A phenylalanine on a helix near the end of the target chain offers a broad aromatic ring to an approaching protein. Around it lie a histidine, a methionine, several charged side chains and a neighboring strand. The target is a dinitrogenase iron-molybdenum cofactor biosynthesis domain-containing protein from Methanobacteriaceae, and the binder is a nanobody of 122 residues.

Target: MKIAVASSDQINTDHFGRARGFAIYQWNGDEVEFIEYMENNINPEEKHQWQEGLNILGDCEVIIASQAGMKAKYGIKKANLKLVEDEGTIEEVLERFIKHEKFMSKL

Starting nanobody: QVQLQESGGGSVQPGGSLTLSCAASGYTFSDLLMGWFRQAPGKENEGVAAIYPNSDTATYADSVKGRFTISRDNAKDTVYLRMNSLKPEDTAIYYCASARYIRGSDPLEVYWGQGTQVTVSS

Structure prediction before any mutation:
């Protein structure tokens, strides 16, 4: 499972449409591994540029961001991607996501 | 000791709606992962919906997306499952479940309610 975390400083989550990039992680069901940081070459203040972010994230299954606009939420849903809105450090939001997924699937 | 009490189950026709409730006690509610699980006859227990502690963020099984909504009311220490457009396939015992969020690698400890029957049939 590939997880994209919207982040501008590679420490904290950021808004999906305004983040400077996405920290990409691979989760194998047990461990999480950092893969790369993908820079977001869009102007975060312009609408419709969230579509370019989605194209870059084409093989990701989950997006974690502090917030996302309504059009971005709709586009993420249409692309069959899961959006998690969570605020904190990348480490904190990844840990919460994994525990939530383990809770959901443990049964 | 987290204690969970479900209510709101029953029988409804296909296309109908029900809302399940689960009251939690014995721990700080805002620190609990809360969720709904179900077990249909002859099937394994499956996760239906779960909601983050202190958040509106929720996840759903693919089979219920767009039809079910989980929510929490921290003032009442209660989680809800609003089920719309019910299908016969949704017939199951529905269980409220919770887990204490503990940072680090500690084993996930899950607490269960007694279950409430939902039957969808003509």
């Amino acid at each position: 499972m590939k997880i994209a975390v919207a982040s501008s400083d590679q420490i904290n989550t950021d808004h999906f449409g305004r983040a400077r990039g996405f920290a990409i992680y691979q989760w194998n069901g047990d461990e999480v591994e950092f893969i790369e940081y993908m820079e977001n070459n869009i102007n975060p203040e312009e609408k419709h540029q969230w579509q370019e972010g989605l194209n870059i994230l084409g093989d990701c299954e989950v997006i974690i961001a502090s917030q996302a606009g309504m059009k971005a939420k709709y586009g993420i849903k249409k692309a069959n991607l899961k959006l998690v809105e969570d605020e904190g450090t990348i480490e904190e939001v990844l840990e919460r996501f994994i525990k939530h997924e383990k809770f959901m699937s443990k049964l | 000791q987290v204690q969970l009490q479900e209510s709101g189950g029953g029988s409804v026709q296909p296309g109908g709606s029900l809302t399940l409730s689960c009251a939690a006690s014995g721990y700080t509610f805002s620190d609990l992962l809360m969720g709904w699980f179900r077990q249909a006859p002859g099937k394994e227990n499956e996760g239906v919906a779960a909601i983050y502690p202190n958040s509106d963020t929720a996840t759903y099984a693919d089979s219920v997306k767009g039809r079910f909504t989980i929510s929490r009311d921290n003032a009442k220490d209660t989680v809800y499952l609003r089920m719309n457009s019910l299908k016969p396939e949704d017939t199951a015992i529905y269980y409220c479940a919770s887990a204490r969020y503990i940072r680090g690698s500690d084993p996930l400890e899950v607490y269960w309610g007694q279950g409430t029957q939902v039957t969808v049939s003509s």

Every structure and binding outcome here is computed, not measured. Numbering runs sequentially along each chain, without an antibody scheme. Each round makes substitutions in the parent sequence, the best nanobody so far, whose binding loops are CDR1, CDR2 and CDR3.

We begin in CDR1, where L33 rests against target H100 and F103. What does L33->D do?

Prediction: Computed binding goes up, and D33 enters the parent sequence. The aspartate keeps contact with target F103 and forms a hydrogen bond to H100. A polar partner probably suits that histidine better than a hydrocarbon does.

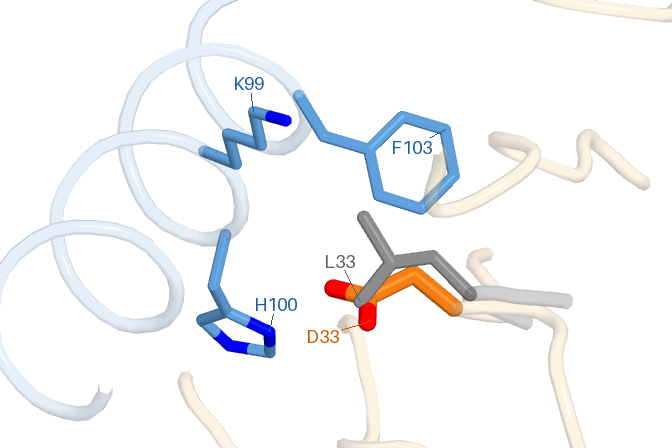
L33->D beside target K99, H100 and F103, with the old side chain gray, the new one orange and target residues blue. These views use one predicted model apiece and draw its polar contacts as dashes; the description keeps to bonds found in a majority of the models.

G35 in CDR1 grazes target F103, and the backbone of G104 in CDR3 hydrogen-bonds to target E95. What if both gain side chains, through G35->M/G104->L?

Prediction: The calculation disfavors the pair. M35 meets target K99 and F103, while L104 touches E95 without the hydrogen bond. Binder D33 gains a salt bridge to target K99, but both it and binder A50 lose contact with F103. The added bulk seems to displace existing packing.

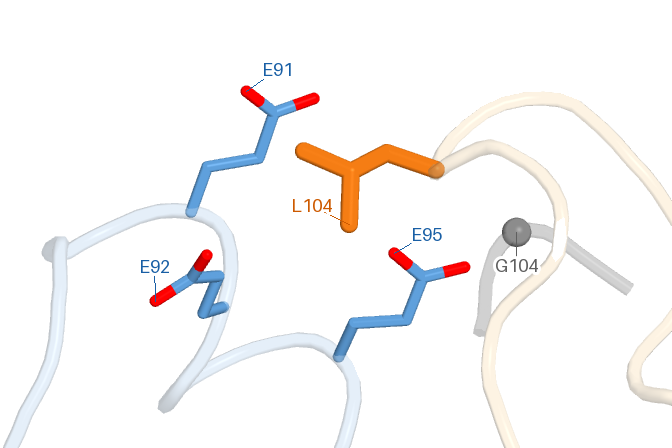
G104->L with target E91, E92 and E95.

Now take D33, the partner of target H100 and F103, and CDR3's R103, which only brushes target E92 and E95. How does D33->N/R103->N fare?

Prediction: It is far less likely to bind, by the model, and has no reliable placement on the target. The charge at position 33 may matter, but two charges disappear together, so we cannot single one out.

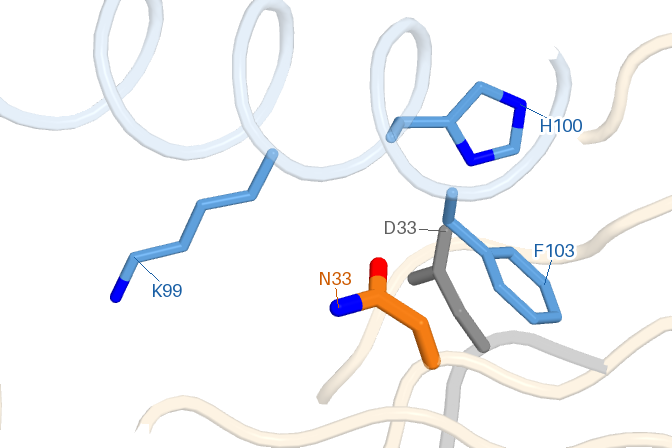
D33->N with target K99, H100 and F103.

Suppose we restore leucine opposite target H100 and also reshape CDR3's L108, which lies against target K99, K102 and F103. What follows from D33->L/L108->I?

Prediction: Computed binding goes down, and the arrangement of the complex becomes uncertain. Leucine cannot make the aspartate's hydrogen bond. Since the starting design docks with L33, the differently branched I108 may contribute too.

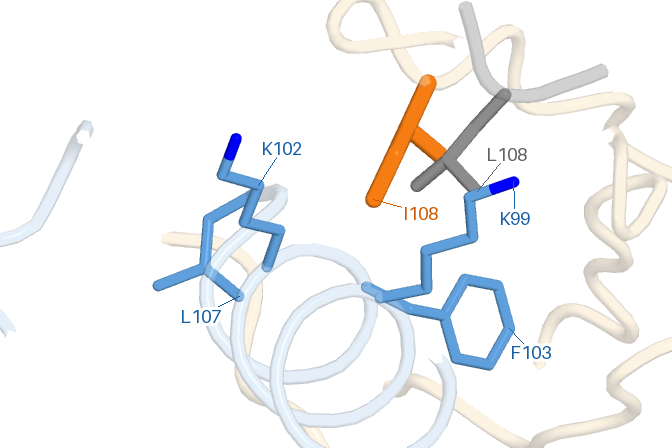
L108->I with target K99, K102, F103 and L107.

A50 in CDR2 sets its methyl group against target F103. What about a larger hydrophobic side chain, A50->L?

Prediction: This is expected to reduce affinity sharply. No dependable complex emerges, and this time one substitution is responsible. The space beside the ring is probably too tight for leucine.

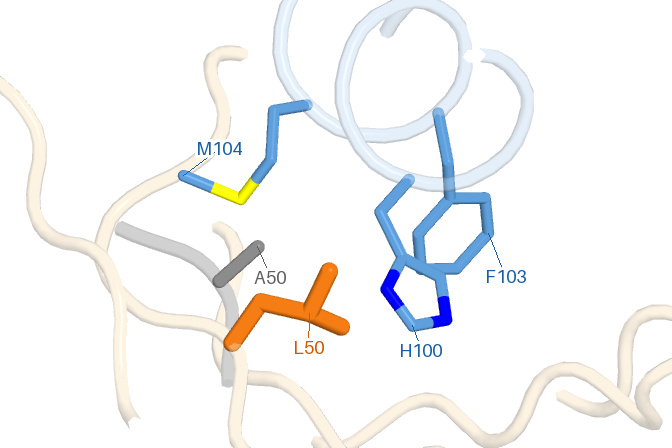
A50->L with target H100, F103 and M104.

CDR2's T59 hydrogen-bonds to target K82 and H100 and touches M104, while binder G104 holds target E95 through its backbone. Where does T59->Q/G104->E take us?

Prediction: The calculation strongly disfavors it and settles on no clear orientation. Glutamine may overshoot threonine's partners, or the new glutamate may repel target E95.

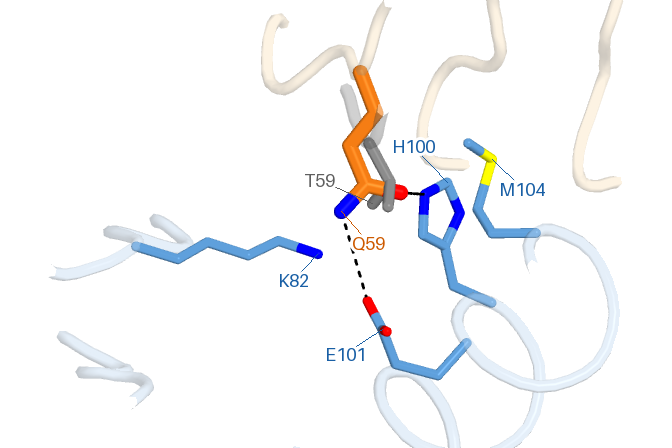
T59->Q with target K82, H100, E101 and M104.

Binder G35 and CDR3's S98 both sit at the fringe of target F103. What would you expect of G35->N/S98->Q?

Prediction: Computed binding falls steeply. There are no trustworthy contacts to inspect, but two larger amides could crowd the nanobody's surface beneath the ring.

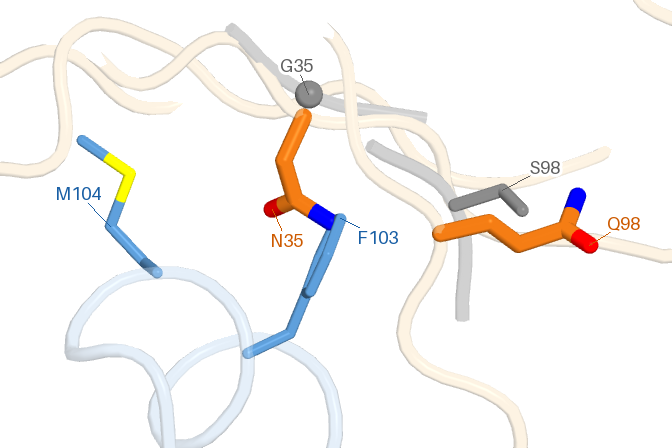
G35->N/S98->Q laid onto the parent's pose, with target F103 and M104.

Stay at these two positions bordering target F103. Does G35->S/S98->E, with a smaller residue at one and an acid at the other, change the answer?

Prediction: This too is expected to be a much weaker binder, with no convincing fit. Even serine may be too large at 35, or glutamate may be poorly accommodated at 98.

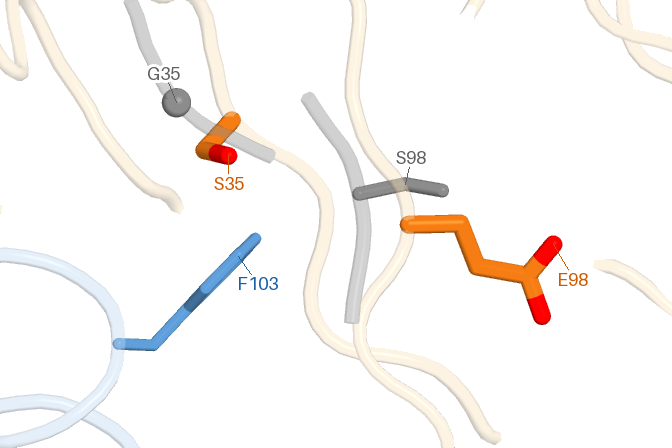
G35->S/S98->E with target F103.

A99 in CDR3 is another small residue touching target F103. What happens with A99->R?

Prediction: By the model, the nanobody is much less likely to bind, and its position is unresolved. A long cation plausibly fits badly in a snug hydrophobic site facing a lysine-rich helix.

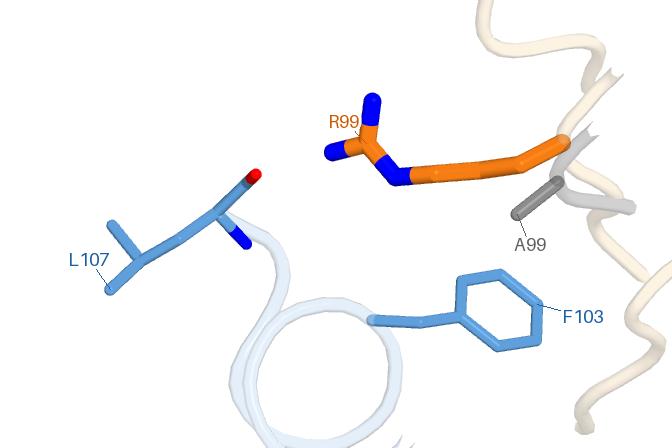
A99->R overlaid on the parent's pose, with target F103 and L107.

CDR2's Y52 lies against target V84, R96, F97 and H100, whereas binder G35 hardly reaches F103. How does the aromatic pair G35->W/Y52->F do?

Prediction: It is heavily disfavored by the calculation, which finds no credible docking. Glycine to tryptophan is the more drastic change, though this round alone cannot assign blame.

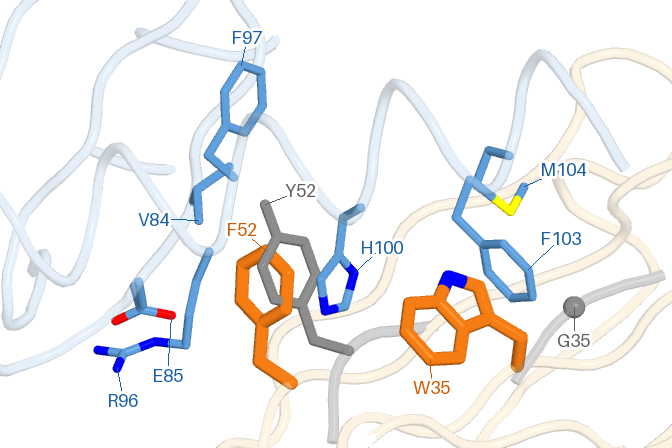
G35->W/Y52->F with target V84, E85, R96, F97, H100, F103 and M104.

Pair that same change at 52 with one at CDR2's T57, which touches target V84. What does Y52->F/T57->S give?

Prediction: The pair is expected to enhance affinity, and both substitutions join the parent sequence. F52 keeps target V84, F97 and H100 but lets go of R96. S57 still touches V84, and both it and binder S55 hydrogen-bond to the backbone of target E85. The trimmed side chains may let CDR2 settle against the strand. The result also points to W35 as the previous round's problem.

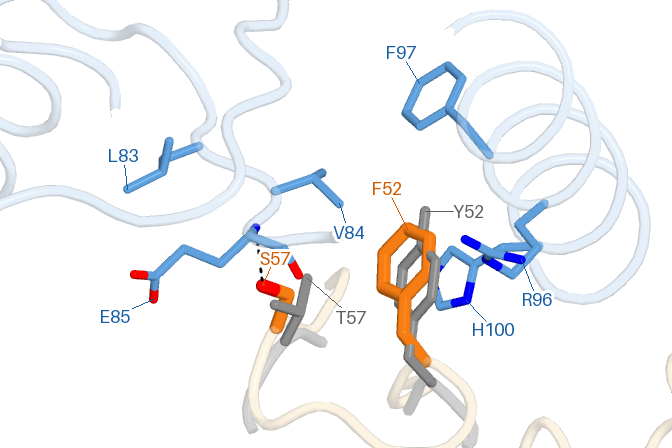
Y52->F/T57->S with target L83, V84, E85, R96, F97 and H100.

With binder F52 on target V84, F97 and H100, and CDR3's V110 on target F103, what comes of F52->R/V110->I?

Prediction: Computed binding drops a long way, leaving no well-defined complex. Arginine probably suits the largely hydrophobic patch poorly, and isoleucine could crowd target F103.

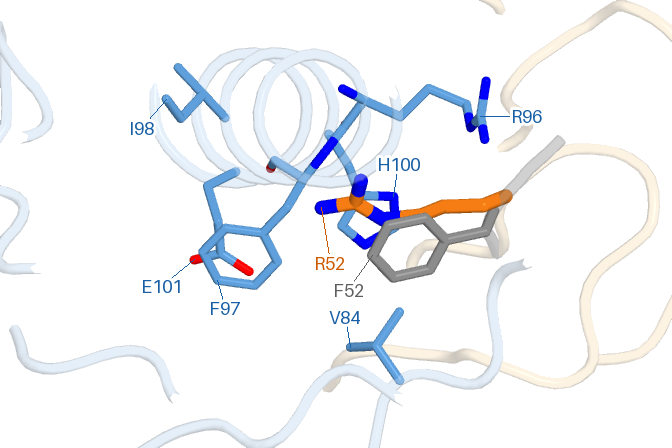
F52->R placed on the parent's pose, with target V84, R96, F97, I98, H100 and E101.

In CDR3, Y101 hydrogen-bonds to target E95 and leans on R96 and K99, while binder D106 just skims that lysine. What is the effect of Y101->I/D106->N?

Prediction: The variant is expected to be a weaker binder. I101 retains only target K99, and N106 has no lasting contact. The backbone hydrogen bonds from binder I102 to target K99 and from binder G104 to target E95 disappear, suggesting a looser loop.

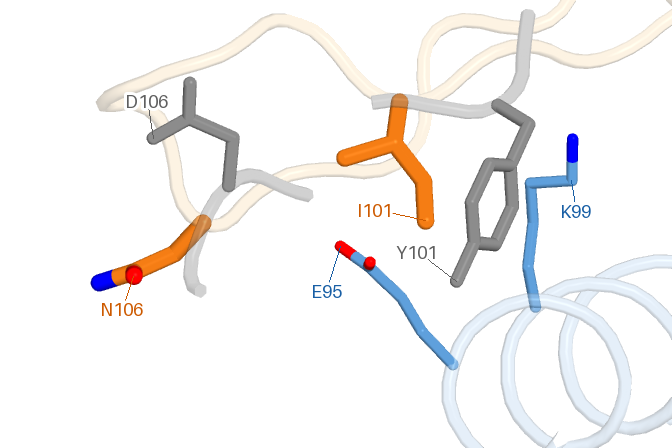
Y101->I/D106->N with target E95 and K99, the old binder laid onto the new pose.

What if the same tyrosine is replaced along with CDR3's S105, which has no steady target partner, in Y101->I/S105->P?

Prediction: Computed binding again goes down. I101 touches only target K99, and P105 stays unengaged. As before, binder G104 loses target E95 and framework F37 loses target M104. Suspicion falls on the shared isoleucine, at least in this setting.

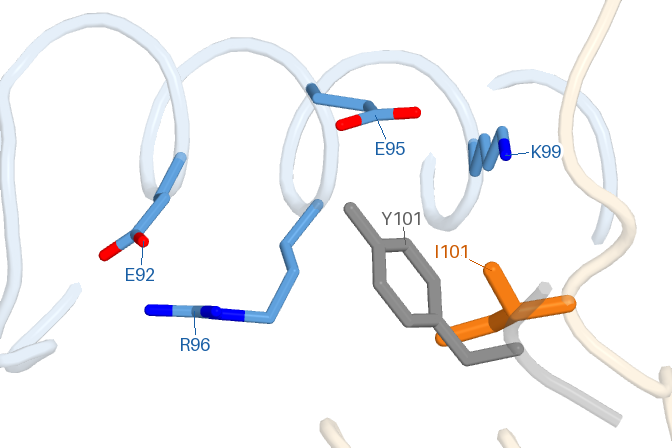
Y101->I with target E92, E95, R96 and K99.

Next to that tyrosine, binder R100 also lacks a persistent target contact. How about R100->D/Y101->I?

Prediction: This pair is favored by the calculation and passes into the parent sequence. I101 meets target R96 and K99, while D100 finds no regular partner. The backbone hydrogen bonds of binder I102 and G104 are lost here too, so the contacts do not explain the gain. Reversing a positive charge may make the loop more compatible with target R96 and K99 at a distance.

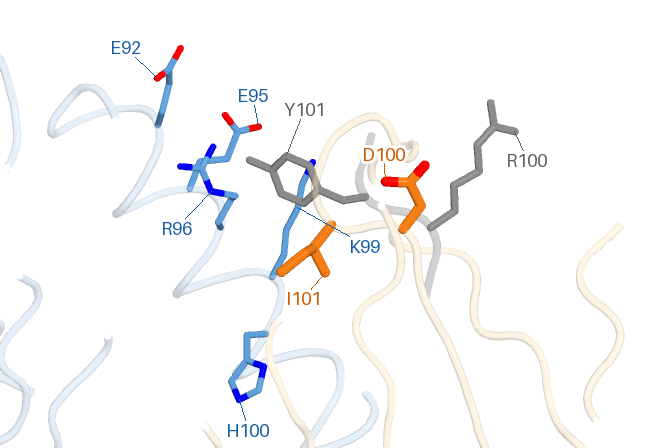
R100->D/Y101->I with target E92, E95, R96, K99 and H100.

Binder D106 now makes no consistent contact with the target. What does D106->N do alone?

Prediction: Computed binding is essentially unchanged, and the parent sequence stays. N106 is equally unengaged, which suggests it was not the main cost when paired with Y101->I.

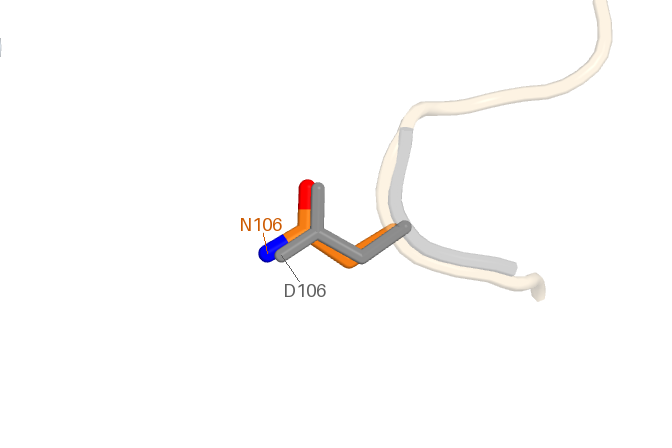
D106->N, with no target residue close enough to draw.

Binder S105 lightly touches target K99, and E109, also in CDR3, has no stable contact. Does S105->P/E109->D shift anything?

Prediction: The variant is about as likely to bind, by the model, and is not kept. P105 still only brushes the lysine and D109 gains no partner, consistent with peripheral roles.

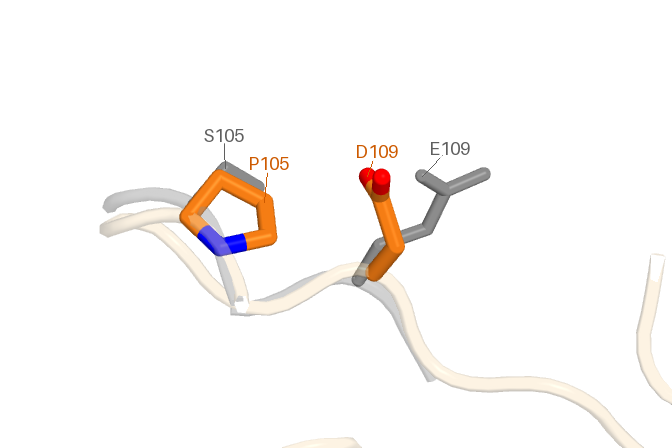
S105->P/E109->D, with no target residue near enough to show.

In CDR3, A97 contacts target F103, and I101 contacts target R96 and K99. What do you make of A97->Y/I101->Q?

Prediction: It is expected to reduce affinity greatly, and no secure binding mode appears. Tyrosine may overfill the space around target F103, although the glutamine could share responsibility.

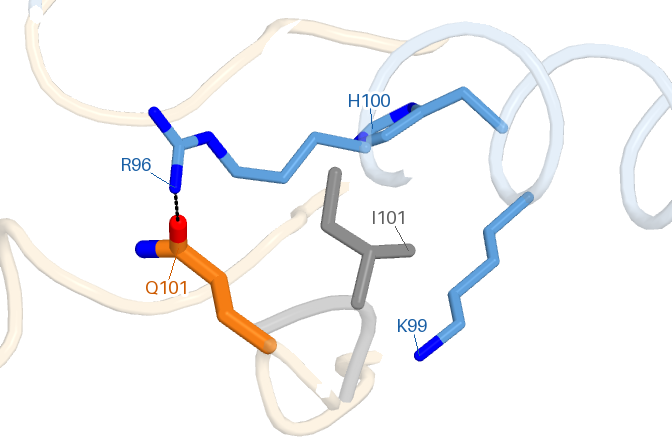
I101->Q with target R96, K99 and H100.

Return to binder S105, at the edge of target K99, and its unengaged neighbor D106. What does S105->P/D106->N bring?

Prediction: The calculation has no clear preference, so the parent sequence stands. Both new residues merely graze target K99, and this stretch again appears tolerant.

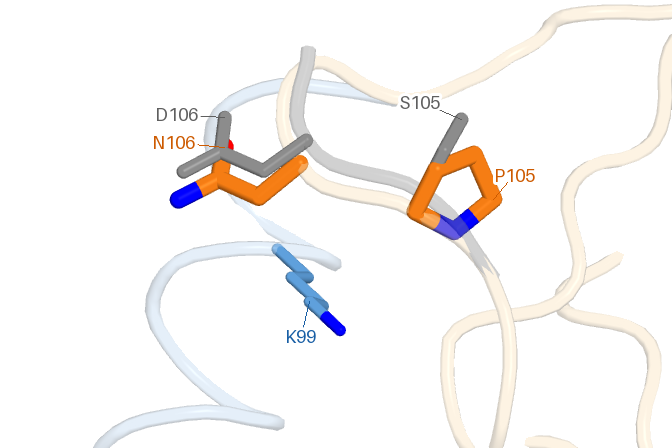
S105->P/D106->N with target K99.

The best design overall therefore carries L33->D/Y52->F/T57->S/R100->D/Y101->I. It is expected to be a much stronger binder than the starting nanobody, with moderate confidence in its modelled interface.

Final nanobody: QVQLQESGGGSVQPGGSLTLSCAASGYTFSDLDMGWFRQAPGKENEGVAAIFPNSDSATYADSVKGRFTISRDNAKDTVYLRMNSLKPEDTAIYYCASADIIRGSDPLEVYWGQGTQVTVSS

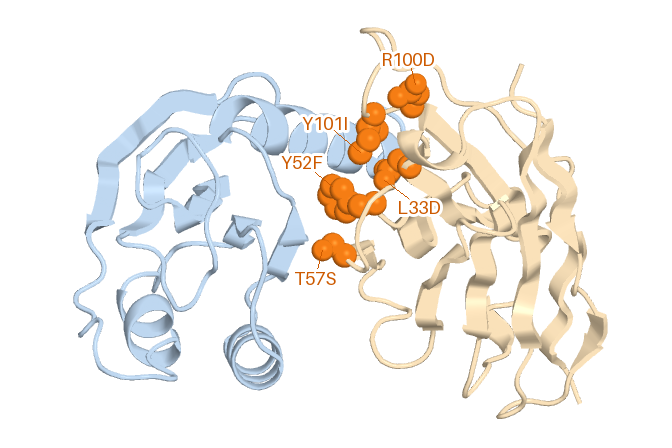
The final complex, with the target pale blue, the binder pale orange and side chains that differ from the start as orange spheres.

So what does this target want from a binder? The predictions favor a hydrophobic cradle for target F103, with small alanines at binder positions 50, 97 and 99 alongside the larger F37, L108 and V110. For target H100, they favor hydrogen-bonding partners, an aspartate at 33 and the retained threonine at 59. In CDR2, phenylalanine at 52 and serine at 57 are favored together, the ring covering target V84 and F97 and the serine reaching the backbone of E85. Opposite target R96 and K99, isoleucine at 101 is favored only when it comes with aspartate at 100, among the pairings tried.

The predictions argue against filling the cradle. Leucine at 50 and arginine at 99 are each strongly disfavored alone, and every pair that replaces binder G35 or G104 loses ground, as do those placing arginine at 52 or tyrosine at 97. The substitutions tried at 105, 106 and 109 make little computed difference to the best design. Above all, the modelled interface needs room for the target's phenylalanine and a polar partner for the histidine beside it.